Q: What are the two sequences?

A: The target is the addiction module toxin RelE from Planctomycetota: MAYRVEIDRQALKVMAGLPNKIQRQIAERIDSLADDPFPPDAEQIKGQVDIRRIRSGDYRIAYTIRKNILCVLVLRIGDRKDFYRYFDR

The starting nanobody is: EVQLVESGGGLVQAGGSLRLSCAASGFTLRFVAMYWYRQAPGKEREWVAAISLAGKTYYADSVKGRFTISRDNSKNTVYLQMNSLKPEDTAVYYCNVGGLWDDNGPSDYWGQGTQVTVSS

Co-folded model of the target and the binder:
Amino acid sequence: MAYRVEIDRQALKVMAGLPNKIQRQIAERIDSLADDPFPPDAEQIKGQVDIRRIRSGDYRIAYTIRKNILCVLVLRIGDRKDFYRYFDR
Amino acid sequence: EVQLVESGGGLVQAGGSLRLSCAASGFTLRFVAMYWYRQAPGKEREWVAAISLAGKTYYADSVKGRFTISRDNSKNTVYLQMNSLKPEDTAVYYCNVGGLWDDNGPSDYWGQGTQVTVSS
């Protein structure tokens, strides 16, 4: 395991409310970040330095990477509508 | 409120076994990575084992093959089964959740620790 994974409390709360299949799919995507936090489908969020986004079905996962301590922080999880509201303004 | 409570430590002779527990409250451990660390007197805290969000397990070389991390989501508890214990395993063992961040910044949560002493 190359990176330690940490998760924001609000992201954890969203995760806990999702159907079991979706939870498993998101958990597997997040686990892949621990091995390689730079997957080819990751995109930077407009106007947000050092925040990246990946997808799991209709859901988006925002995260940042603290390379100096080998840590991935999952900042937000949400569907398309709710996800980008956090980053407005 | 997030709390982690370790238990199961004690005195055991070399070659023996112990099972440590880490009971979590205030969050569901099913969706976070959980870690075991240990600290011997006069030494830096060192990583021992991890269980990932999807349940993949990782071990430090010094304990691989002897220790097993697991979790029971129904009890919101992480375990460390320690077999073939050696005197060098003597330490305070801590469980840790990958920091639960909020709008106020990072929050690392550690238990108070449980003492493991292995006599020769």

Q: Where does the nanobody sit?

A: Across the target's helices and adjoining strands. CDR1 meets helical L12, M15, A16 and Q23 and reaches strand residues R4 and V5, CDR2 lies around helical D31, and CDR3 runs from R4 to R9. Numbering is sequential along each chain. Every structure and binding verdict here comes from computation, not experiment.

Q: What does S52→A in CDR2 do?

A: It is predicted to boost binding and becomes the current lead. The serine hydrogen-bonds to the target's D31, whereas alanine simply packs against it. Elsewhere, binder Y58 gains a hydrogen bond to D35 and binder D102 a salt bridge with R9, which may outweigh the lost bond.

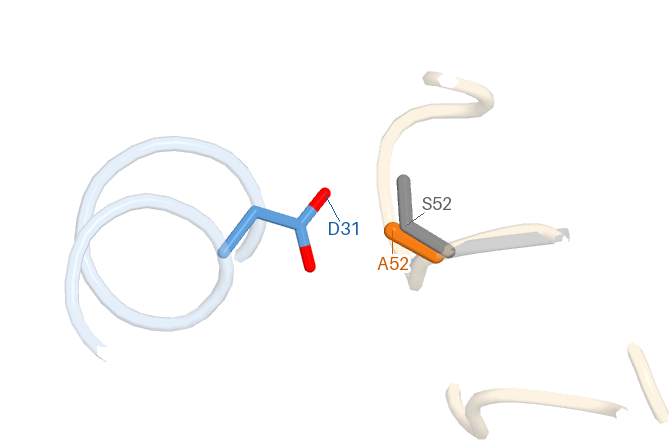
S52→A beside target D31, with the old side chain gray, the new one orange and target residues blue. Only one of the repeated predictions is pictured each time, with dashes for its possible hydrogen bonds; the description keeps to bonds found in a majority of the models.

Q: And A54→G with Y58→L, both in CDR2?

A: The pair scores far below the current lead and is dropped. Binder A54 rests on the target's A27 and E28, and Y58 touches M1 and hydrogen-bonds to D35. Glycine removes a methyl and leucine cannot make that bond, but the new complex has no reliable model, and neither change can be singled out.

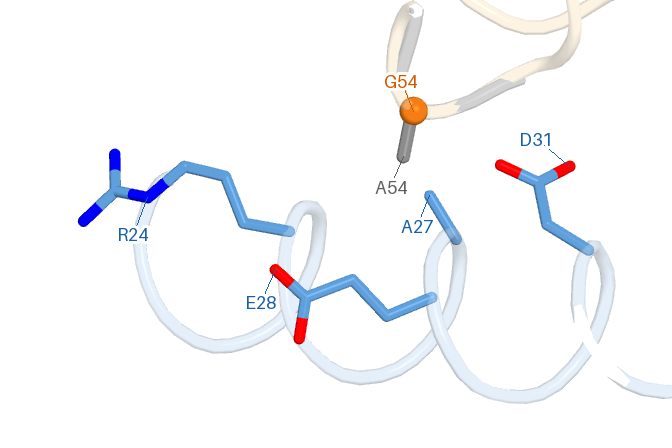
A54→G near target A27, E28 and D31.

Q: What about A52→S together with W101→F in CDR3?

A: This step scores below the current lead, so neither stays. Serine regains its bond to the target's D31, and phenylalanine touches more of the target than tryptophan does, from E6 to L75, but binder K56 loses a salt bridge with D35. Undoing the earlier gain at 52 could explain the drop without implicating phenylalanine.

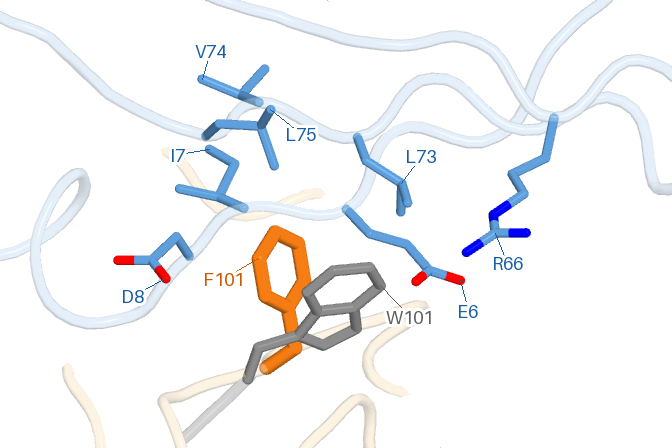
W101→F among target E6, I7, D8, L73 and L75.

Q: How does L53→R in CDR2 fare?

A: It is predicted to diminish binding, and leucine stays. Leucine lies against the target's A27 and I30. Arginine gives up A27 while adding a salt bridge with D31 and a hydrogen bond to the V5 backbone, and binder D102 loses its bridge with R9. Housing a charge beside nonpolar residues may cost more than the new bonds repay.

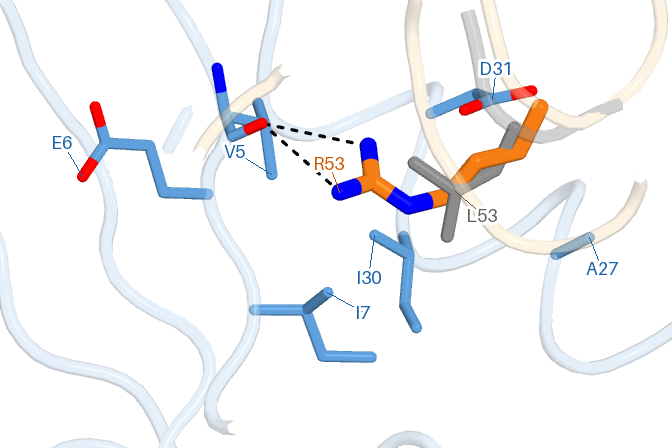
L53→R near target V5, A27, I30 and D31.

Q: What happens with G98→W in CDR3?

A: The variant scores far below the current lead and is set aside. Glycine only grazes the target from R4 to I7, and with tryptophan no dependable binding arrangement emerges. The loop probably runs too close to this strand to admit a large ring.

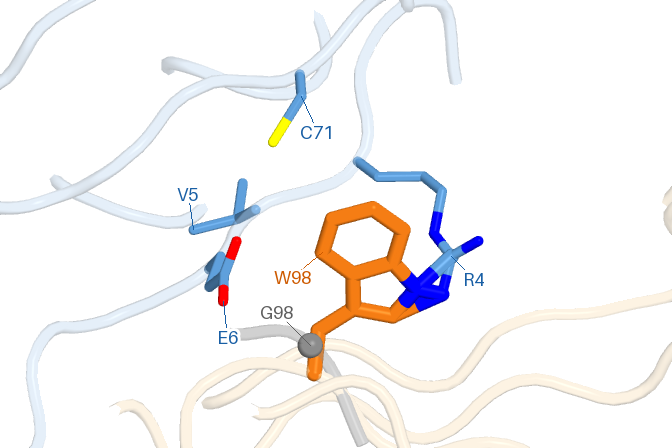
G98→W beside target R4, V5, E6 and C71.

Q: And F31→K in CDR1?

A: Lysine is predicted to diminish binding sharply, so phenylalanine remains. Its ring covers the target's L12, M15, A16 and Q23, while the lysine variant cannot be placed with confidence. A flexible, charged side chain is plausibly a poor cover for this mostly hydrophobic patch.

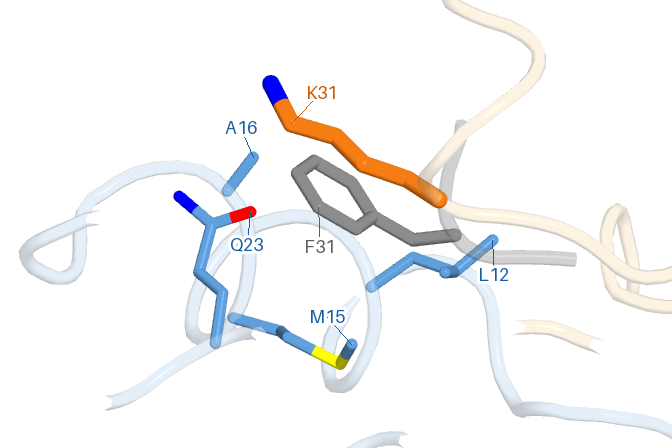
F31→K facing target L12, M15, A16 and Q23.

Q: What does A33→W in CDR1 do?

A: It scores above the current lead and replaces it. Alanine hardly reaches the target's V5, but tryptophan packs against M1, V5, D31 and A34 and hydrogen-bonds to D31. Filling this space between strand and helix seems worth the accompanying losses: binder A54 leaves A27 and E28, and D102 leaves R9.

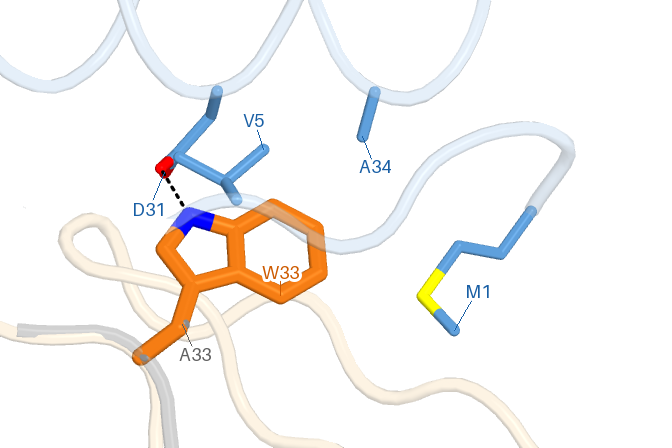
A33→W among target M1, V5, D31 and A34.

Q: How about G99→S in CDR3?

A: This change lands far below the current lead and is discarded. Glycine's backbone hydrogen-bonds to the target's E6 and D8. Serine merely rests against E6 and I7, and binder D108 loses a salt bridge with R4. It may give up those bonds for too little in return, though the contacts do not fully explain so large a fall.

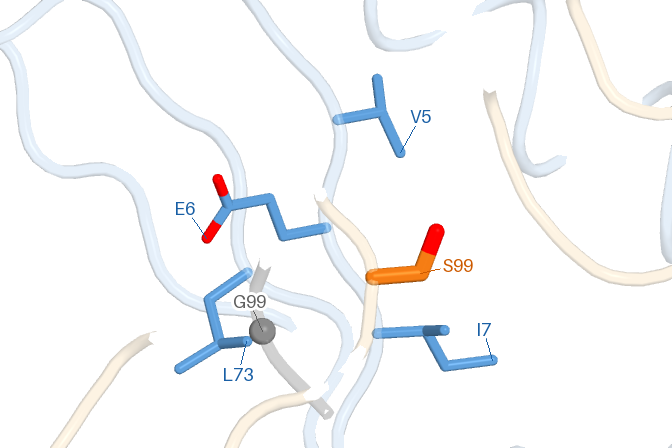
G99→S near target V5, E6, I7 and L73.

Q: What of R30→K and W33→A, both in CDR1?

A: Together they are predicted to diminish binding and are not kept. Lysine loses arginine's hydrogen bond to the target's Q23, and alanine vacates the space by V5, D31 and A34. Reversing the tryptophan gain may be enough, so lysine's share is unclear.

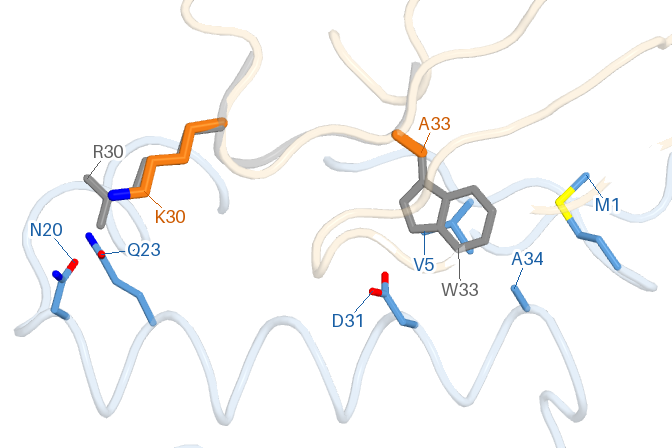
W33→A and R30→K with target V5, Q23, D31 and A34.

Q: And Y35→W, at the end of CDR1?

A: Tryptophan scores below the current lead, so tyrosine stays. Both rings lie against the target's M1 and R4, but only tyrosine hydrogen-bonds to the V5 backbone. Binder F31 also loses touch with L12. A well-placed hydroxyl appears more useful here than a bigger ring.

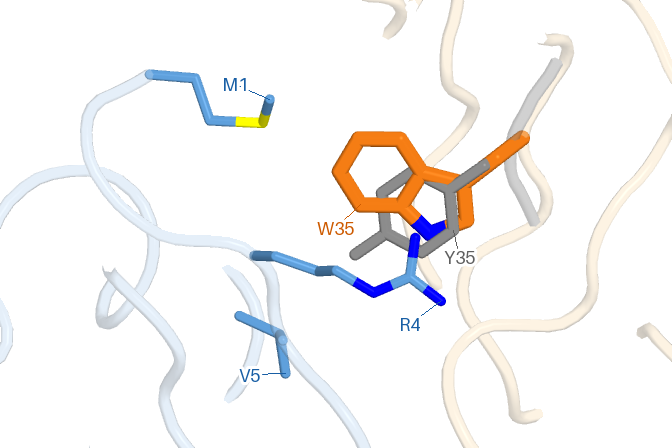
Y35→W beside target M1, R4 and V5.

Q: What comes of V97→D with L100→I in CDR3?

A: The pair scores level with the current lead, which stands. Valine only brushes the target's R4, and aspartate finds no lasting partner despite its opposite charge. Isoleucine settles against R9 and L12, which leucine scarcely reaches, but several binder contacts with M1 disappear. Gains and losses may cancel.

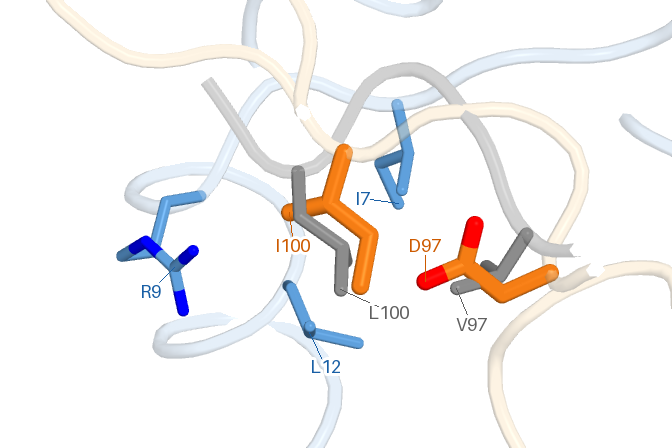
L100→I and V97→D with target I7, R9 and L12.

Q: And W33→F in CDR1 with L100→I in CDR3?

A: Predicted binding is about the same, and the current lead holds. Phenylalanine keeps the packing on the target's V5, D31 and A34 but lacks tryptophan's M1 contact and hydrogen bond to D31. Isoleucine again meets R9 and L12. Aromatic bulk may be what counts at 33, although isoleucine could be masking a loss.

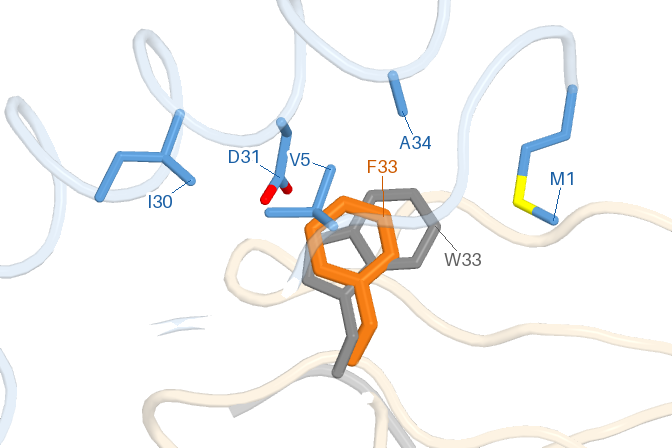
W33→F near target M1, V5, D31 and A34.

Q: What does G99→Y in CDR3 do?

A: It is predicted to boost binding, giving a new current lead. Glycine's backbone bonds to the target's E6 and D8 go, but tyrosine packs against R9 and L12. Binder L100 now pairs backbone to backbone with I7, while W101 leaves D8 and L73, suggesting a shifted loop. Unlike serine, the ring reaches the helix, which may repay the lost bonds.

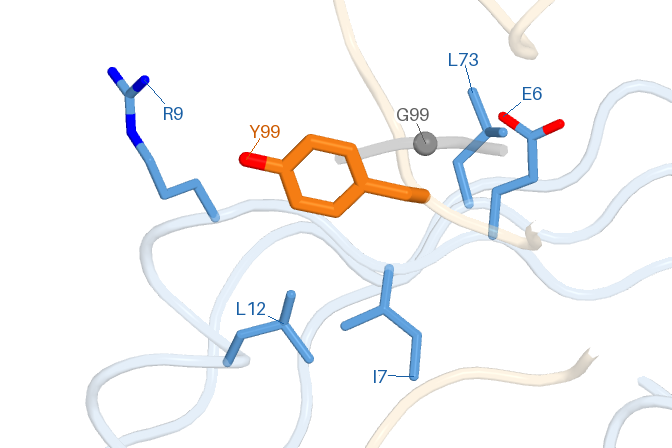
G99→Y near target E6, I7, R9 and L12.

Q: How do L53→I and A54→L in CDR2 fare?

A: They score above the current lead, and both are carried forward. Isoleucine keeps leucine's contacts with the target's A27, I30 and D31, though not I7. Leucine at 54 adds packing on A27 and E28, and both backbones still hydrogen-bond to D31. The pair may fit the helix better, but this step cannot divide the credit.

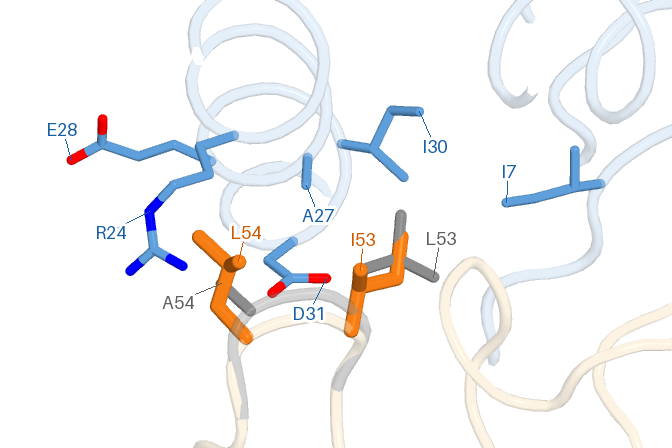
L53→I and A54→L along target A27, E28, I30 and D31.

Q: What about L54→A alone?

A: It scores on a par with the current lead, so leucine remains. Alanine loses the packing on the target's A27 and E28 but keeps the backbone bond to D31, and several binder residues regain M1. This points to I53 as the likelier source of the previous gain, though its contacts do not show why.

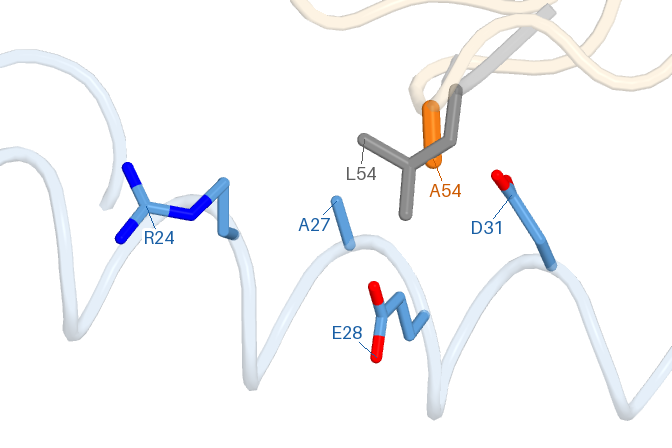
L54→A near target A27, E28 and D31.

Q: And V32→I in CDR1?

A: Predicted binding hardly moves, and valine stays. Either side chain rests on the target's L12, so the extra carbon seems to add little. Binder D103 also comes near the like-charged D8, with no evident net cost.

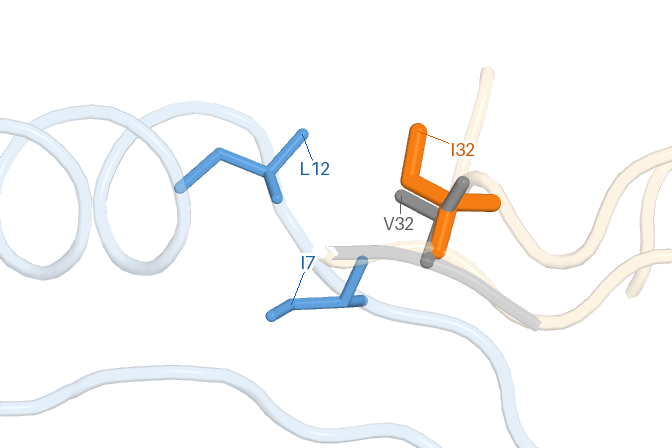
V32→I beside target I7 and L12.

Q: What happens with L100→N in CDR3?

A: It roughly ties with the current lead and is not adopted. Asparagine loses leucine's packing on the target's D8 and L73, but keeps the backbone pairing with I7 and adds one with R9. Binder S107 loses a bond to E6. The backbone may matter more here than the side chain.

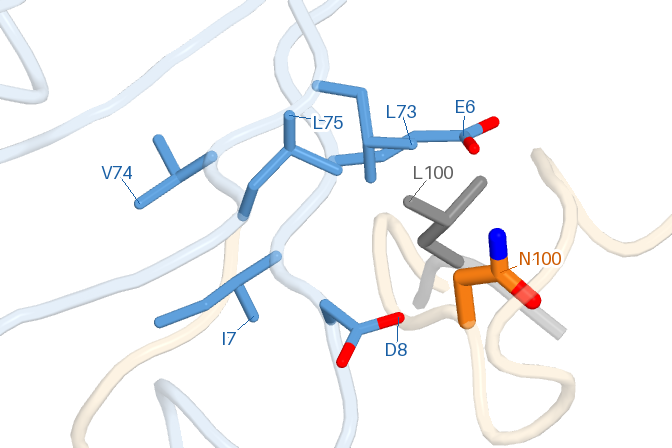
L100→N near target E6, I7, D8 and L73.

Q: Which design comes out best overall?

A: The one carrying A33→W, S52→A, L53→I, A54→L and G99→Y. It scores far above the start, with a confidently predicted interface. Its sequence is: EVQLVESGGGLVQAGGSLRLSCAASGFTLRFVWMYWYRQAPGKEREWVAAIAILGKTYYADSVKGRFTISRDNSKNTVYLQMNSLKPEDTAVYYCNVGYLWDDNGPSDYWGQGTQVTVSS

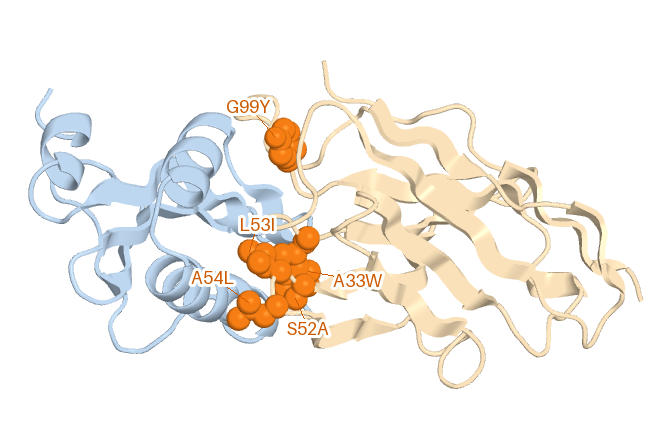
The whole final complex, target pale blue and nanobody pale orange, with side chains that differ from the start as orange spheres.

Q: What does this target want from a binder?

A: The predictions favor hydrophobic and aromatic cover for its helices: binder F31 over target L12, M15 and A16, a ring at 33 between V5 and A34, and Y99 against R9 and L12. Around target D31, they prefer alanine to serine at binder 52 and a branched nonpolar residue at 53, with backbone hydrogen bonds from 53 and 54.

Along the target's strand, the best model relies on hydrogen bonds. Binder Y35 reaches the V5 backbone, Y37 and N96 meet R4, and G98 and L100 pair with I7. Binder positions 32, 54 and 100 tolerate the single replacements tried.

The predictions disfavor lysine at binder 31, arginine at 53, tryptophan at 35 or 98, serine at 99, and G54 combined with L58. Extra bulk appears to help where there is room, but a new contact alone does not ensure stronger predicted binding.